# Designing a minibinder against Chryseobacterium FabZ

A glutamate stands out in the binding site of 3-hydroxyacyl-[acyl-carrier-protein] dehydratase FabZ from Chryseobacterium, its negative charge set beside a histidine among largely hydrophobic neighbours. The variants of a 69-residue minibinder compared here address this site and the strands alongside it. All structures and outcomes are computed rather than measured, so the predicted effects may not hold.

Target sequence: MELKEENLINIHHFLPHRNPMLMADYILELTPEKVVTSFEITPDNIFVHNNQFVEAGLIEHSAQTSSSILGQSFFENPESNTKVIGFITNIKKIEVFRLPQVGDKIISKASLISQYENICNIFCETFLDDQLLIRTQISLFIQEIES

Starting binder: DEIERLKKQLKIAKKSQKENLKRLDEGEGIVFFDPAIEYLLNKLNGGGKDFSWTKEEQLEIIKEIKEEN

Each trial alters the working design, the best so far, and is compared with it. Mutated residues belong to the binder, and their contact partners to the target.

## The target's strands and their surroundings

Trial 1 is K49R+L59V. Binder K49, in a loop, forms a salt bridge with target E55, while L59 in helix 3 rests on target F87. The ranking barely moves, and the starting design stays. R49 keeps the bridge and reaches target I94, whereas V59 loses steady contact, so small effects may cancel.

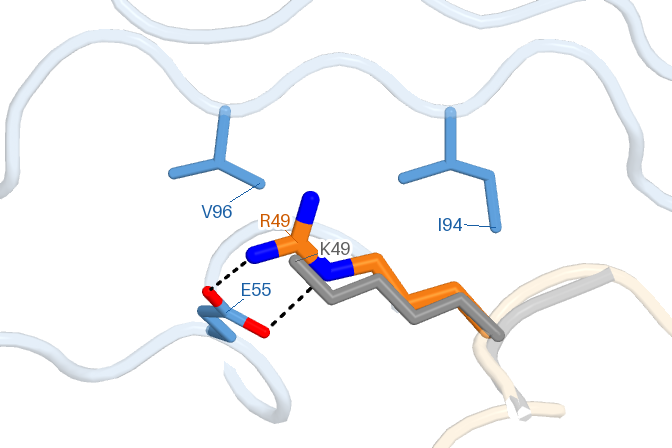
K49R near target E55, I94 and V96, with the old side chain gray, the new one orange and target residues blue. Each close-up shows one of several predicted models, with close polar atoms joined by dashes; the description keeps to bonds found in a majority of the models.

Trial 2, I30V+K55F, changes a strand 1 residue touching target L70 and a helix 3 residue touching target F141. Predicted binding is about the same, and neither mutation is kept. V30 makes a backbone hydrogen bond with target G86 and F55 adds target F87, perhaps offset by binder F32 leaving target H17 and A63.

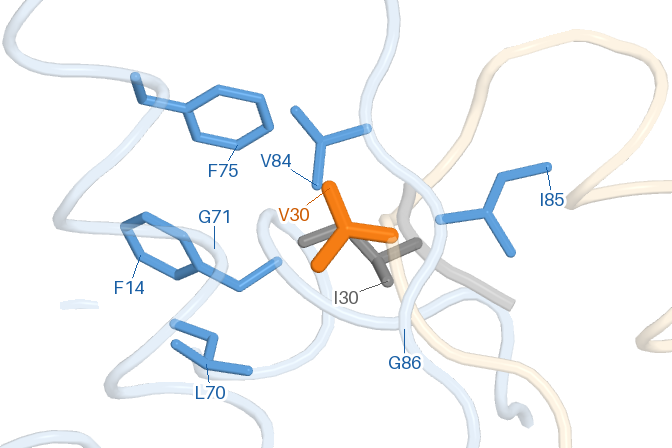
I30V with target L70, V84, I85 and G86.

Trial 3 is F33M+E38L. Binder F33, in the loop after strand 1, only grazes target I88, and E38 in helix 2 has no lasting partner. The pair is predicted to strengthen binding and enters the working design. M33 forms a backbone hydrogen bond with target G86, binder G29 and V31 do likewise with target V84, and L38 brushes I88. Better strand pairing may outweigh the packing lost at binder I30 and F32, though neither mutation can be credited alone.

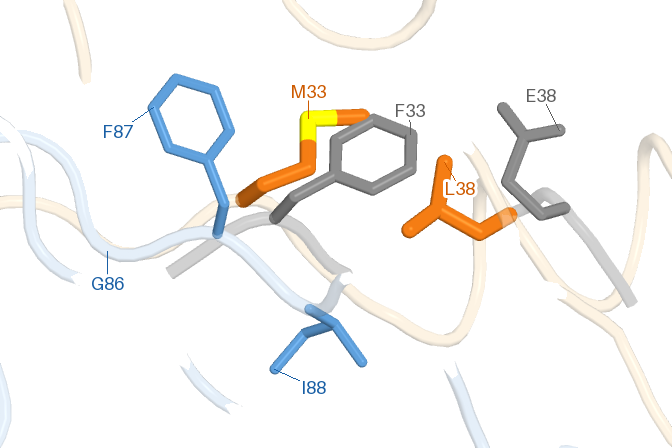
F33M+E38L beside target G86, F87 and I88.

Trial 4 combines F32Y+Y39R. Binder F32 in strand 1 lies among target P16, H17, S67 and G86, and Y39 in helix 2 covers target E55, A56 and I59. The result is a large predicted loss, and the pair is dropped. The binder cannot be placed reliably, so contacts offer no explanation. Burying a new hydroxyl or removing the ring at 39 could each be costly.

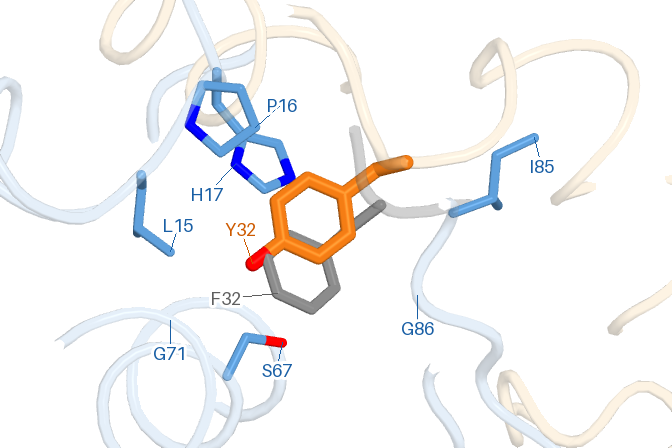
F32Y laid onto the earlier design's pose, with target P16, H17, S67 and G86.

Trial 5, F51W, enlarges a strand 2 residue that touches target I91 and I94 and pairs with the I91 backbone. It ranks about level, so F51 stays. Tryptophan meets both isoleucines but loses the backbone bond, and binder D50 lets go of target K92 and K93. The larger ring appears tolerated without adding anything overall.

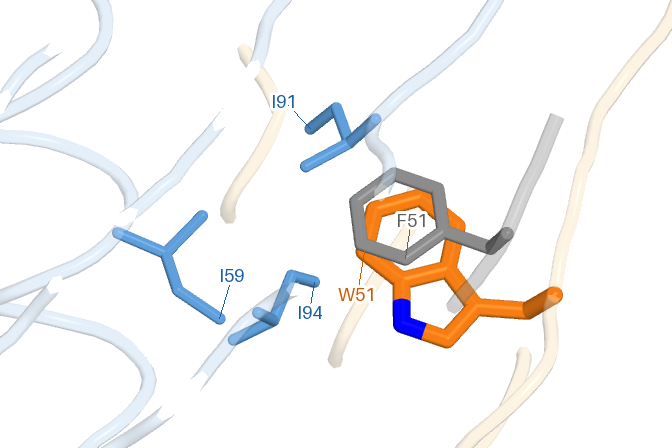
F51W among target I59, I91 and I94.

Trial 6 is G29V, at a loop glycine whose backbone bonds to target V84. By the model, the variant is about as likely to bind, and it is set aside. V29 touches target P16 and F75, while the backbone bonds from binder positions 29 and 33 disappear, suggesting an even trade of pairing for packing.

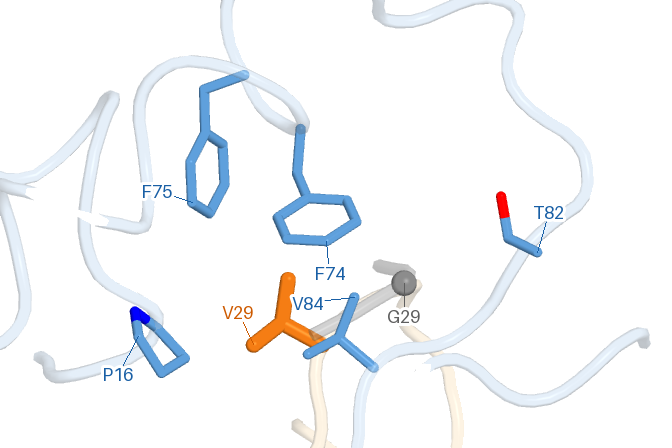
G29V near target P16, F74, F75 and V84.

## Around target E60 and the H17 loop

Trial 7 is M33Y+A36K. Binder M33 pairs with target G86, while A36 in helix 2 sits against target F47 and E60 and bonds to E60 through its backbone. The variant ranks far worse and is discarded. No dependable binding arrangement emerges, and this trial cannot separate the mutations.

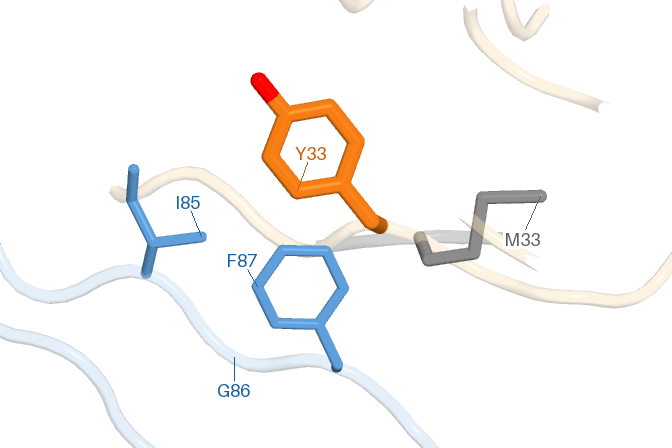
M33Y beside target I85, G86 and F87.

Trial 8 makes A36K alone, at the same contact with target F47 and E60. It is predicted to weaken binding sharply, so A36 stays. The placement is again uncertain, but lysine suffices for a large loss without M33Y, probably because it is too long for the space.

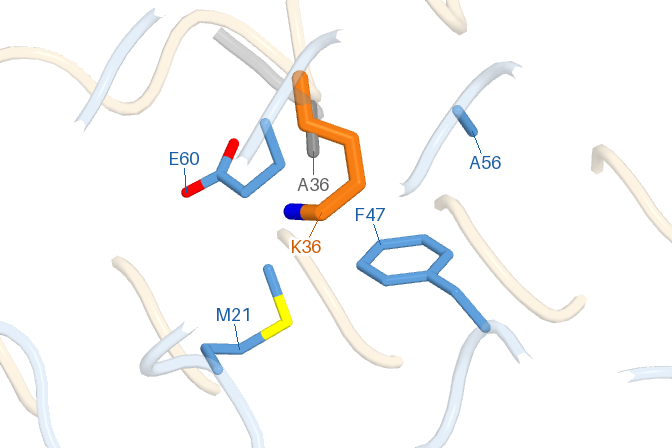
A36K with target M21, F47, A56 and E60.

Trial 9, R23S, removes a helix 1 arginine that bonds to the backbone of target P16 and lies against the similarly charged target R18. The prediction hardly changes, and R23 remains. Serine makes no persistent contact, so relief from repulsion may balance the lost bond.

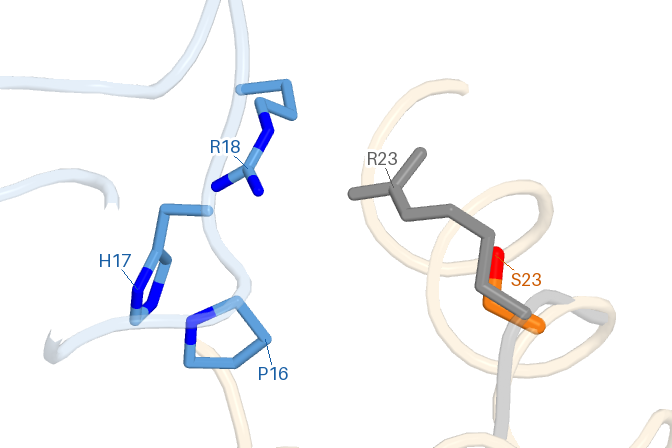
R23S near target P16, H17 and R18.

Trial 10 is E28F+G29I. In the working design, loop residue E28 has no stable partner and G29 pairs with target V84. There is no clear predicted gain or loss, and the pair is not retained. F28 reaches target F14, F74 and V84, among others, and I29 meets residues including L15 and L70, both with new backbone bonds. These extensive contacts do not explain the flat result.

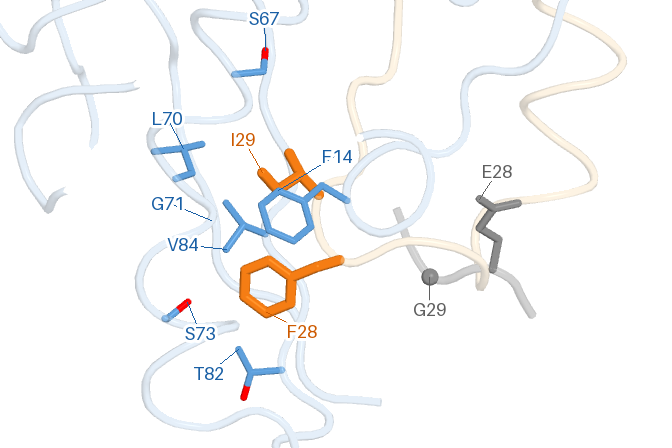
E28F+G29I with the old binder laid onto the new pose, showing target F14, S67, L70 and V84.

Trial 11, F32I+Y39R, replaces the ring beside target P16, H17, S67 and G86 and the ring over target E55, A56 and I59. The model finds this variant less likely to bind, and both rings stay. I32 retains only G86, while R39 forms a salt bridge with E55 and touches I59. Lost aromatic packing is a plausible cause. Y39R also appears in trial 4, but is never tested alone.

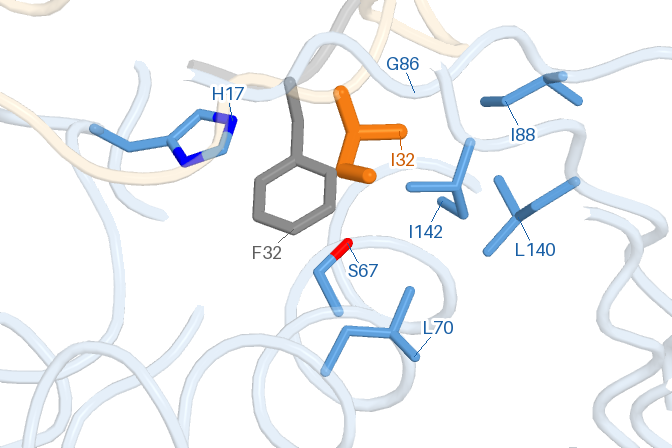
F32I among target H17, S67, G86 and I88.

Trial 12 is P35A, at the start of helix 2, where proline contacts target E60, A63 and I88. A large predicted gain carries it into the working design. The A35 backbone now hydrogen bonds to E60, and binder D34 touches target M21. Alanine has the amide hydrogen that proline lacks, which likely lets the first turn of the helix hold the carboxylate more fully.

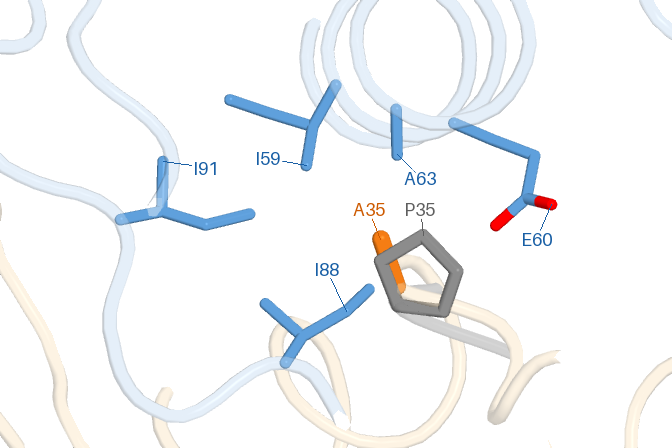
P35A beside target E60, A63 and I88.

## Along target F87 to V96

Trial 13 changes adjacent loop residues with K49Y+D50W. Binder K49 touches target I94 and bonds to its backbone, while D50 lies against target K92 and bonds to the K93 and I94 backbone. The pair is predicted to diminish binding and is dropped. Y49 bonds to target E55 and contacts I94 and V96, but W50 keeps only K92. The new packing may not repay the lost bonds to the target backbone.

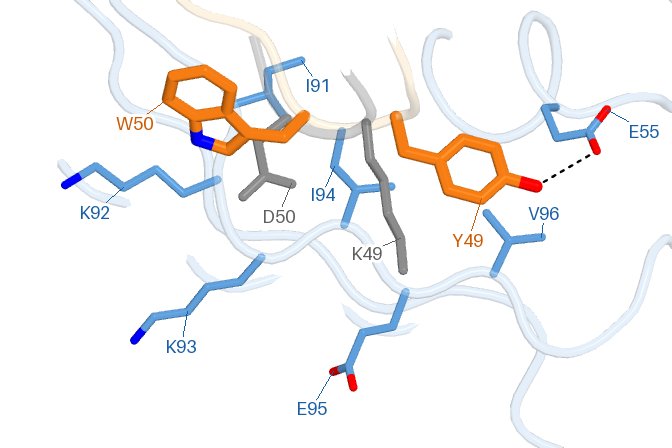
K49Y+D50W with target E55, K92, K93, I94 and V96.

Trial 14, Q58L, alters a helix 3 glutamine that leans on target F87 and bonds to the backbone of target I88. It ranks worse, so Q58 stays. Leucine touches target F87 and T89, and binder K55 loses target F87 and Q143. The likely cost is the hydrogen bond, which a hydrocarbon side chain cannot supply.

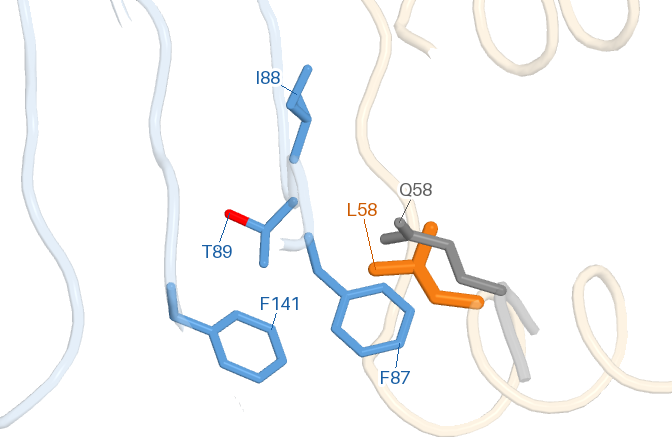
Q58L near target F87, I88 and T89.

Trial 15 is G29L+K49M, at loop residues bonded to the backbones of target V84 and I94, respectively. Predicted binding holds steady, and the working design is unchanged. L29 preserves its backbone pairing, while M49 touches target E55 and I94 without the hydrogen bond. That bond thus seems dispensable, which casts suspicion on D50W in trial 13 without isolating it.

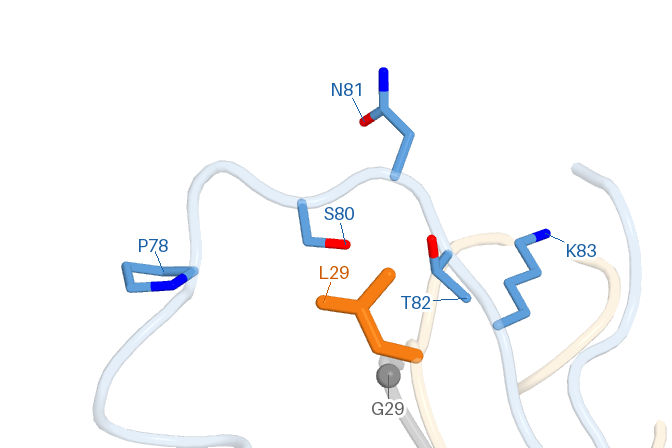
G29L near target P78, N81, T82 and K83.

## The contact faces of binder helices 1 and 2

Trial 16 applies A36K with A35 now next door. Binder A36 still nestles against target F47 and E60, with its backbone bonded to E60. The model rates the variant far less likely to bind, and it is rejected. K36 forms a salt bridge with E60 and reaches target M21, yet binder Q9 and I12 lose target I46, and binder A13 loses M21. Lysine appears to crowd helix 1 away, despite the complementary charge.

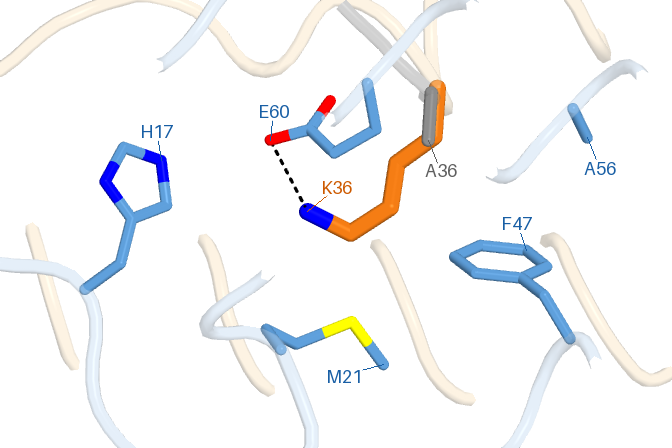
A36K among target H17, M21, F47 and E60.

Trial 17 is L24F. This helix 1 leucine touches target K83 and I85, and its backbone bonds to K83. The mutation is predicted to boost binding and joins the working design. F24 keeps those contacts and adds target V84 and I145, suggesting that the ring covers more of this hydrophobic patch.

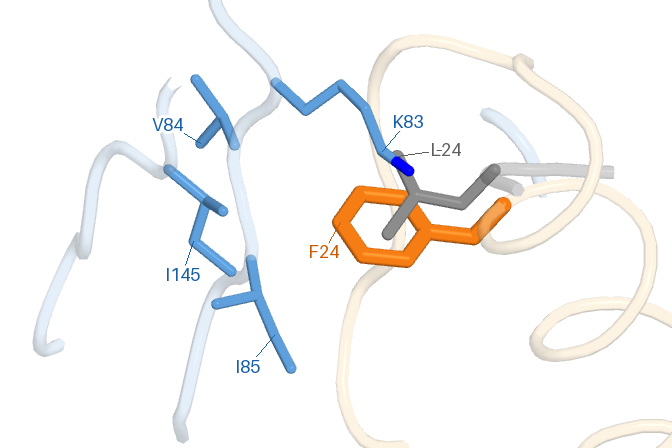
L24F against target K83, V84, I85 and I145.

Trial 18, Q9D, shortens a helix 1 residue that bonds to the backbone of target I46 and touches target F47. The ranking is essentially unchanged, so Q9 remains. D9 keeps F47 and bonds to target H49 instead, apparently a comparable exchange.

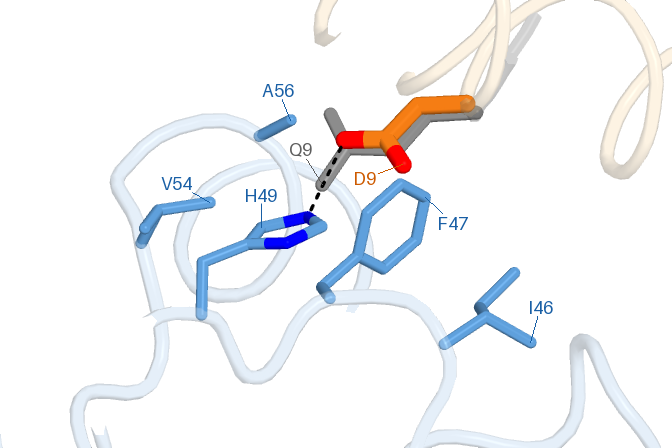
Q9D beside target I46, F47 and H49.

## The whole interface

The best design overall carries F33M+E38L+P35A+L24F. It ranks far better than the start, and its interface is predicted with confidence.

Final binder: DEIERLKKQLKIAKKSQKENLKRFDEGEGIVFMDAAILYLLNKLNGGGKDFSWTKEEQLEIIKEIKEEN

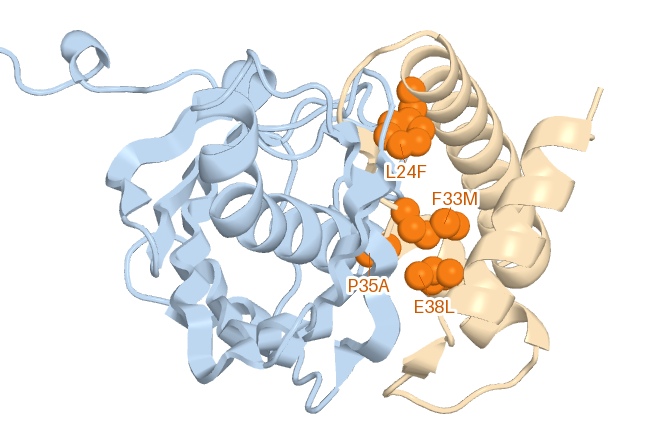
The whole final complex, with the target pale blue, the binder pale orange and side chains that differ from the start as orange spheres.

The predictions most strongly favor a helix that begins at target E60 and offers it free backbone amides, with alanine at binder positions 35 and 36. They disfavor proline at 35 and lysine at 36, even when the lysine forms a salt bridge.

They also favor backbone pairing with target V84 and G86, seen with binder M33 and L38 together, phenylalanine at binder 24 over target I85 and I145, and a hydrogen-bonding glutamine rather than leucine at binder 58. Paired mutations suggest, less firmly, keeping binder F32 and Y39 as they are and position 50 small and polar. Binder positions 9, 23, 29, 49 and 51 each tolerate some change, but extra hydrophobic bulk at 28, 29 or 51 brings no predicted gain.